Biochemist: The target is a bacterial protein containing a TipAS antibiotic-recognition domain, and the binder is a nanobody.

Target sequence: MNFEKEVKERWGNTEAYAEFNEKTKDYSKERFADINAGLEYIFRDFAELMQSGAEPISAEAQALVKKLQEYITENYYTCTDEILKGLGQMYVADDRLKDNIDKYADGTAEFVSKAIRIYCE

Starting nanobody: ELQLVESGGGLVQAGGSLTVSCAASGRLDANDFMGWSRQAPGKERELVAVITSRGITKYADTVKGRFTISRDNAKNTLYLQMNSLKPEDTAMYYCAAINMYVNIPTYWGQGTQVTVSG

Computed backbone of the complex, before any changes:
Amino acid sequence: MNFEKEVKERWGNTEAYAEFNEKTKDYSKERFADINAGLEYIFRDFAELMQSGAEPISAEAQALVKKLQEYITENYYTCTDEILKGLGQMYVADDRLKDNIDKYADGTAEFVSKAIRIYCE
Amino acid sequence: ELQLVESGGGLVQAGGSLTVSCAASGRLDANDFMGWSRQAPGKERELVAVITSRGITKYADTVKGRFTISRDNAKNTLYLQMNSLKPEDTAMYYCAAINMYVNIPTYWGQGTQVTVSG
Repeated sequence: MNFEKEVKERWGNTEAYAEFNEKTKDYSKERFADINAGLEYIFRDFAELMQSGAEPISAEAQALVKKLQEYITENYYTCTDEILKGLGQMYVADDRLKDNIDKYADGTAEFVSKAIRIYCE
Repeated sequence: ELQLVESGGGLVQAGGSLTVSCAASGRLDANDFMGWSRQAPGKERELVAVITSRGITKYADTVKGRFTISRDNAKNTLYLQMNSLKPEDTAMYYCAAINMYVNIPTYWGQGTQVTVSG
């Protein structure tokens, strides 16, 4: 069950990959590194917000989800609510990704996943 | 800084077999999933095969049943075993690493050429 869901979620974005390639066809390695680093800073922002006591449903958390969705859309591929919902599920389903997100603070991946679920409903 | 180095490309006759490999180095995060893409002259880059860190695989329909992706976790090395090769498999083969935050490959190497003669 979990492995079949993981495969579908990881490869269901074939069209997203094509969009990313066209958008970035002339980008340097440094530009790619900057884009990837900026994405990780958003997850740090989620951890800081969680540590301040905010709930996933809060206006601040929901604004961060919007920022995440816009960042992915601007720099990677058009991130619809359906795609975003799938990403949020993946963040807590893959132990290695969850552990990496939680390097900023324990529980960050779960906080992000809950905030995304609320945003997409 | 992630570095991906492909090797093992070459010239092979139709119906033959070839294995290409990819060594990943410079990475501090071993959570990236890996895959192979290819680009033939005048064509768009095509994602051919992917493998997760847990060994779950997915293949493009054009190679399913003929290609096998595998991973040596201890060496952080990725392999693509290509059997029953056809001239249309001729392409530059690129190792790619999946960015798990967005679920697409955003890292790749310089490629290794595979040429299948008819």

What is the site like?

Structural biologist: It is mostly helical, with aromatic residues such as Trp11, Tyr17 and Phe20, aliphatic ones such as Leu39 and Ile72, and charged ones such as Asp94 and Arg96. Numbering runs sequentially along each chain, without an antibody scheme. All structures and binding effects here are inferred by computation, not observed.

Biochemist: What does V50T in CDR2 do?

Structural biologist: It ranks about the same, so the starting design remains the reference, our running best. Val50 rests against the target's Trp11, whereas Thr50 hydrogen-bonds to its Arg96 in a shifted pose. Contacts elsewhere are both gained and lost, and may cancel out.

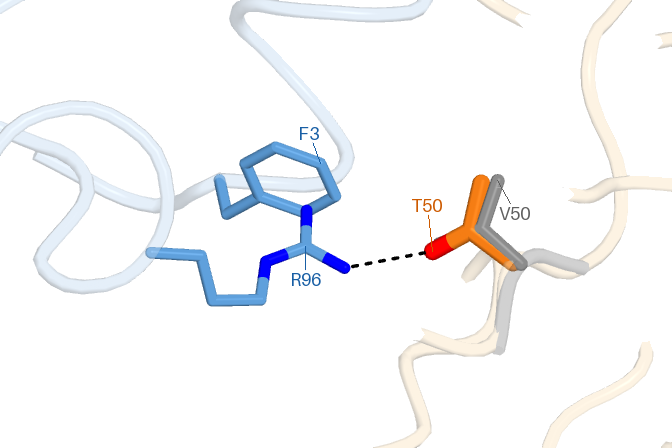
V50T with target Phe3 and Arg96, the old binder laid onto the new pose; close-ups show the old side chain gray, the new one orange and target residues blue. Throughout, dashed lines are the polar contacts of just the one model drawn; the text goes by what most predictions agree on, which may be fewer bonds.

Biochemist: And I104V in CDR3?

Structural biologist: That design ranks higher and becomes the reference. Ile104 contacts target Tyr17, Phe20 and Tyr77. Valine gives up Tyr17, but the binder's Pro105 now reaches target Phe20, and its Thr106 reaches target Phe32. A smaller side chain may let the loop settle closer.

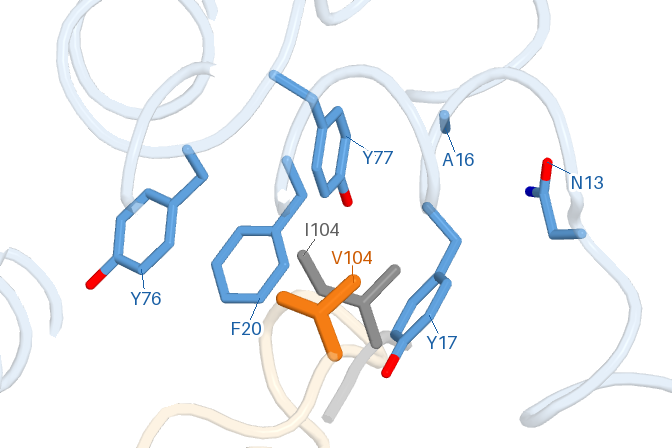
I104V among target residues including Tyr17, Phe20 and Tyr77.

Biochemist: What about P105K, next door?

Structural biologist: It is predicted to impair binding severely, and is dropped. Pro105 lies against target Tyr17 and Phe20, while the lysine variant cannot be placed reliably. Proline probably supplies both a nonpolar surface and a constraint on the loop's shape.

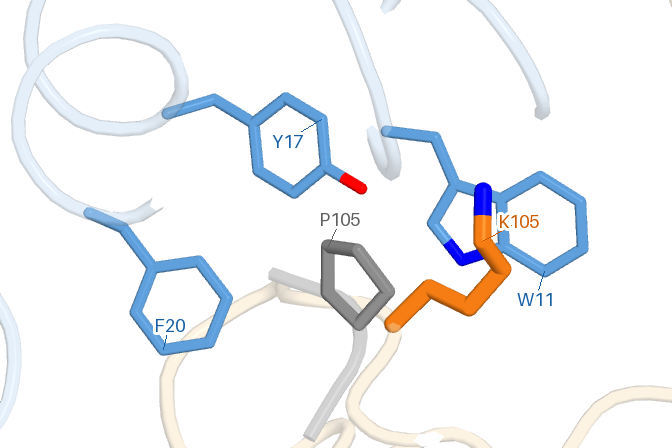
P105K with target Trp11, Tyr17 and Phe20.

Biochemist: How does K58Y in CDR2 fare?

Structural biologist: This replacement is expected to enhance affinity, and is carried forward. Lys58 touches target Val7 and Trp11. Tyrosine keeps both, adds Lys8 and hydrogen-bonds to the backbone of Gly12. Its broad ring plausibly covers this largely nonpolar patch better than a flexible, charged chain.

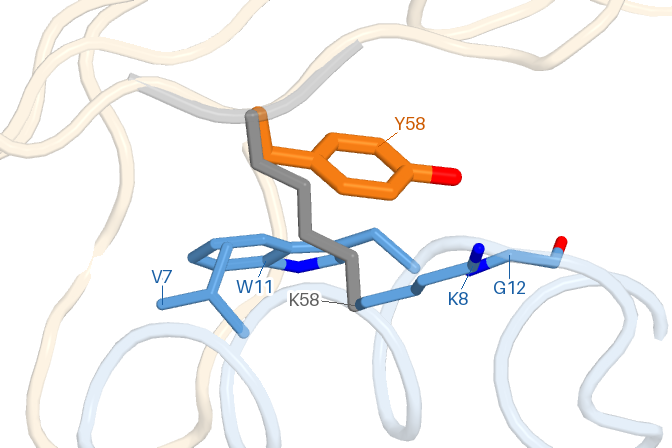
K58Y with target Val7, Lys8, Trp11 and Gly12, the old binder laid onto the new pose.

Biochemist: And S53D, in the same loop?

Structural biologist: The design is more likely to bind, by the model, and takes over as the reference. Ser53 only grazes target Asp94 and Arg96, whereas aspartate sits against Arg96 and forms a salt bridge. The binder's Asp32 also loses its contact with Arg96 and its closeness to Asp94, so reduced repulsion between the acids may contribute.

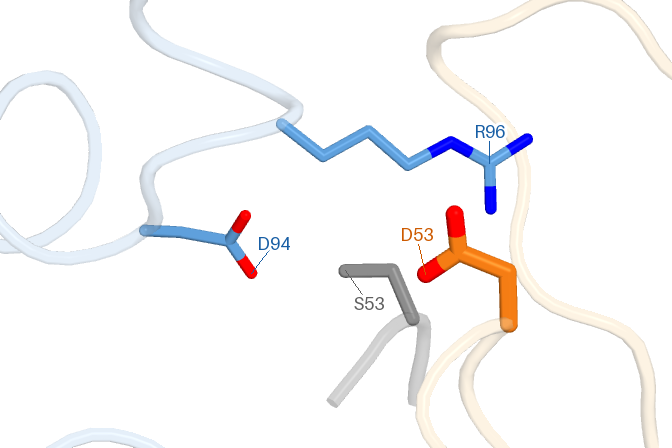
S53D beside target Asp94 and Arg96.

Biochemist: What happens with Y101K in CDR3?

Structural biologist: It ranks far lower, so tyrosine stays. Tyr101 nestles among target Leu39, Glu40, Phe43, Leu97 and Ile101, with a hydrogen bond to Asn100 and a backbone one to Tyr91. Lysine yields no trustworthy pose. Removing the ring and putting a charge in a mostly hydrophobic pocket is the likely cost.

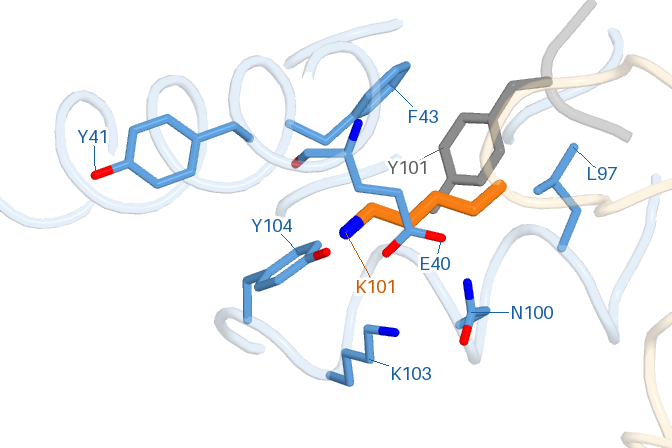
Y101K laid onto the earlier pose, with target residues including Glu40, Phe43, Leu97 and Asn100.

Biochemist: How about T106L, further along CDR3?

Structural biologist: Expected affinity falls sharply, and the reference stands. Both side chains contact target Phe32 and Asn36, but only threonine hydrogen-bonds to Asn36. The binder also loses Arg45's hydrogen bond to target Thr24 and Tyr101's contact with target Glu40. This spot seems to suit a small polar residue.

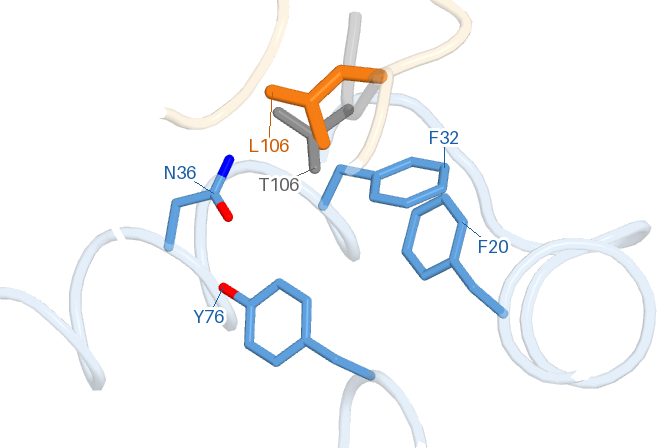
T106L with target Phe20, Phe32, Asn36 and Tyr76.

Biochemist: What does V102Y do in that loop?

Structural biologist: By the model, it makes binding far less likely, so it is set aside. Val102 fits against target Ile72, Tyr76 and Tyr77, with a backbone hydrogen bond to Tyr77. No dependable arrangement emerges with tyrosine, whose ring is probably too large for that space.

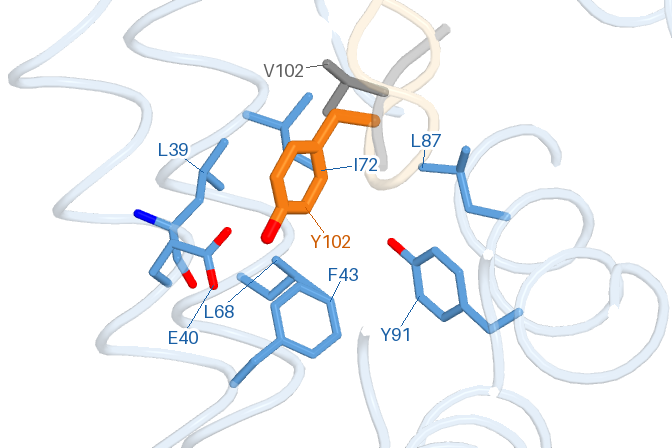
V102Y among target residues including Leu39, Phe43, Ile72 and Tyr91.

Biochemist: And P105G?

Structural biologist: That design ranks much lower, and proline is retained. Where proline meets target Tyr17 and Phe20, glycine merely brushes Phe20. The pose moves, and binder Arg45, Tyr58 and Tyr101 lose contacts. Taken with the lysine result, this suggests that proline's compact, rigid ring matters here.

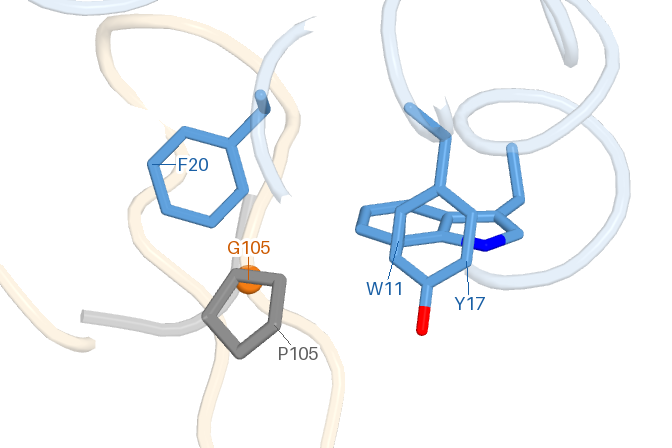
P105G with target Trp11, Tyr17 and Phe20.

Biochemist: What about D32F in CDR1?

Structural biologist: It is predicted to improve binding and joins the reference. The binder's Asp32 hardly reaches target Arg96, while its Phe32 makes a backbone hydrogen bond to that arginine. Binder Ala30, Phe33 and Thr52 gain contacts with target Asn100, Asp94 and Trp11, respectively, though some others disappear. Since the new bond comes from the backbone, the ring may act indirectly, by changing how the loop sits.

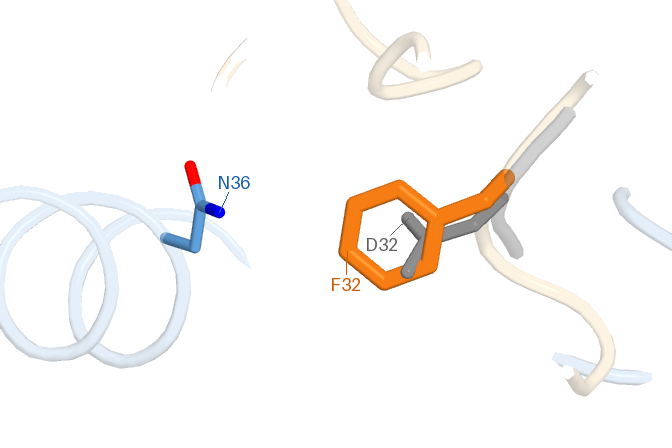
D32F near target Asn36.

Biochemist: And F32Y at that same binder position?

Structural biologist: The ranking is essentially unchanged, so phenylalanine stays. Tyrosine preserves the backbone bond to target Arg96 and adds a hydrogen bond to Asn36, but binder Asn31 loses its bond to target Asn100. That may be an even trade.

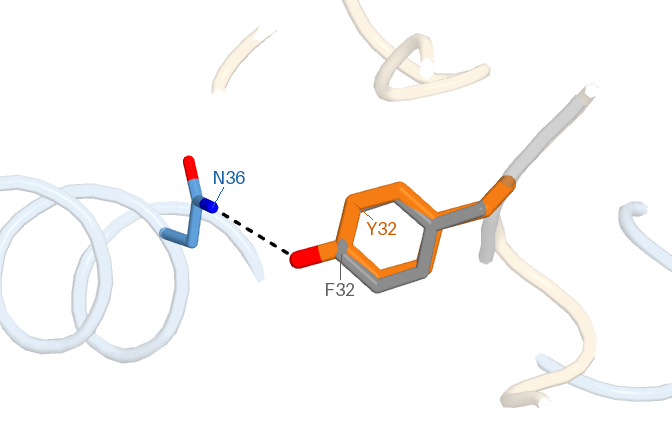
F32Y near target Asn36.

Biochemist: How does V102P compare?

Structural biologist: It is expected to reduce affinity and is not kept. Proline retains valine's contact with target Tyr76 and the backbone bond to Tyr77, but exchanges packing against Ile72 and Tyr77 for Leu39. In CDR1, Asp29 and Asn31 lose hydrogen bonds too. Valine appears to match this pocket's shape better than either proline or tyrosine.

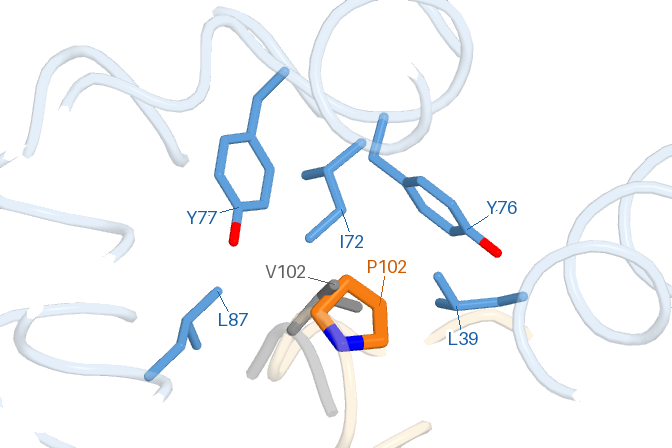
V102P with target Leu39, Ile72, Tyr76, Tyr77 and Leu87.

Biochemist: What comes of Y58N?

Structural biologist: The design ranks lower, leaving the reference as it is. There, Tyr58 covers target Val7 and Trp11, while asparagine reaches only Trp11. Binder Phe33 also loses touch with target Trp11 and Asp94. As in the comparison with lysine, the aromatic surface seems the better partner for this patch.

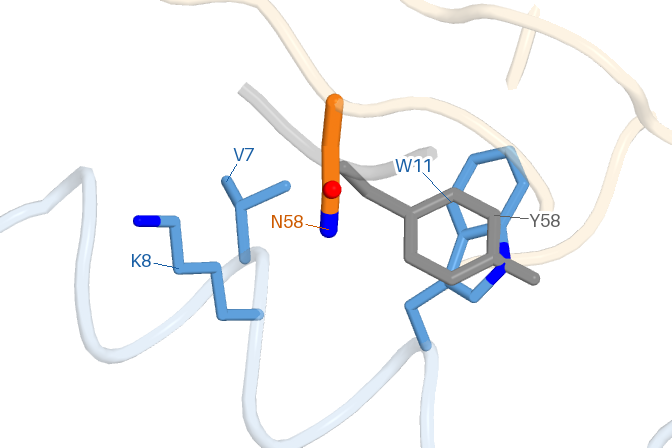
Y58N with target Val7, Lys8 and Trp11.

Biochemist: And V50M?

Structural biologist: Predicted binding is greatly impaired, so valine remains. Methionine keeps valine's contact with target Trp11 and extends to Phe3 and Val7. However, binder Phe33 leaves target Arg10 and Trp11 for Phe3 and Arg96. Since valine-sized threonine is tolerated, the longer chain may be displacing its neighbor. Extra contacts at one position need not help the whole interface.

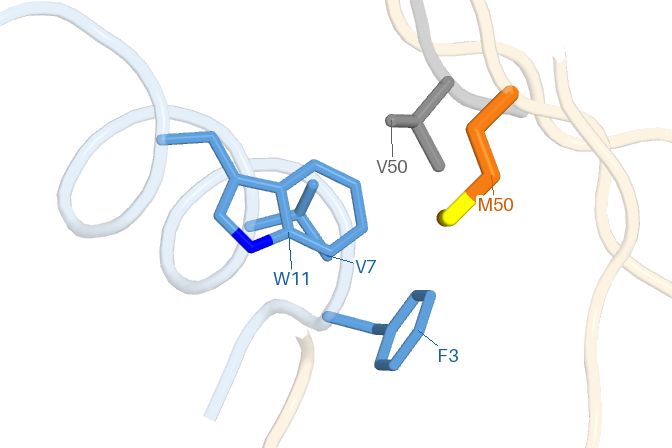
V50M with target Phe3, Val7 and Trp11.

Biochemist: What does I98V in CDR3 change?

Structural biologist: It ranks about level with the reference and is not adopted. Either residue only skims target Trp11, which may be why removing a methyl group matters little. Binder Thr52 loses its contact with that tryptophan at no evident cost.

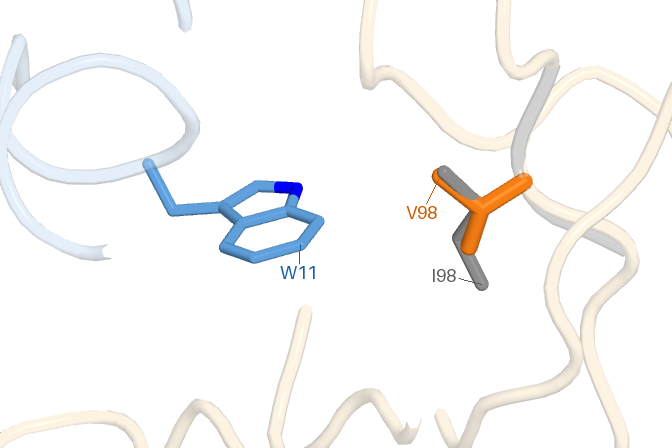
I98V beside target Trp11.

Biochemist: How about Y107E, also in CDR3?

Structural biologist: Binding is about as likely as before, by the model, and tyrosine stays. Tyr107 leans on target Lys29, whereas glutamate forms a salt bridge with it. Binder Asp29 meanwhile loses its backbone bond to target Arg96. That loss, or the cost of taking the charges out of water, could offset the bridge.

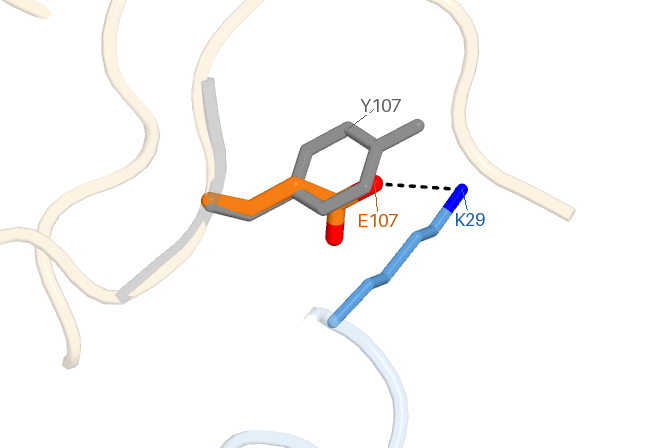
Y107E beside target Lys29.

Biochemist: Which design comes out best overall?

Structural biologist: The one combining I104V, K58Y, S53D and D32F. It ranks far higher than the start, and its interface is predicted with confidence.

Its sequence is: ELQLVESGGGLVQAGGSLTVSCAASGRLDANFFMGWSRQAPGKERELVAVITDRGITYYADTVKGRFTISRDNAKNTLYLQMNSLKPEDTAMYYCAAINMYVNVPTYWGQGTQVTVSG

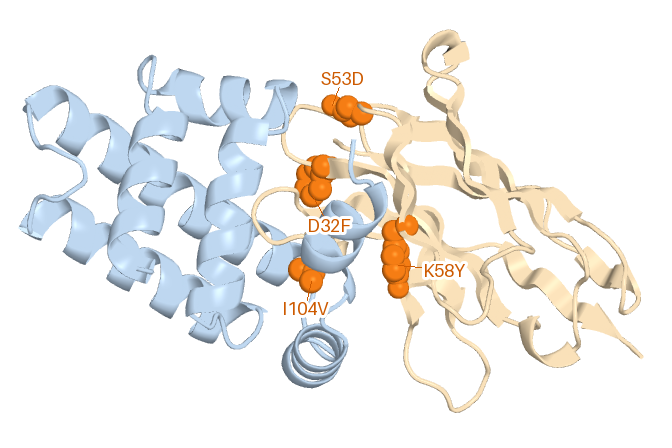
The whole final complex, with the target pale blue, the binder pale orange and side chains that differ from the start as orange spheres.

Biochemist: So what does this target want from a binder?

Structural biologist: The predictions favor a closely fitted CDR3. That means aromatic Tyr101 in the pocket lined by target Leu39, Phe43 and Leu97, and compact Val102 against target Ile72, Tyr76 and Tyr77. Small, nonpolar Val104 and rigid Pro105 suit the surface around target Tyr17, while Thr106 offers a hydrogen bond to target Asn36.

Around that core, they favor a small residue at binder position 50 and an aromatic one at 58, both by target Trp11, an acid at 53 facing target Arg96, and phenylalanine or tyrosine at binder position 32. Binder positions 98 and 107 tolerate the replacements tried. The changes to avoid, by the model, are lysine at 101, tyrosine or proline at 102, flexible residues at 105, a short polar side chain at 58, and extra bulk at 50 or 106.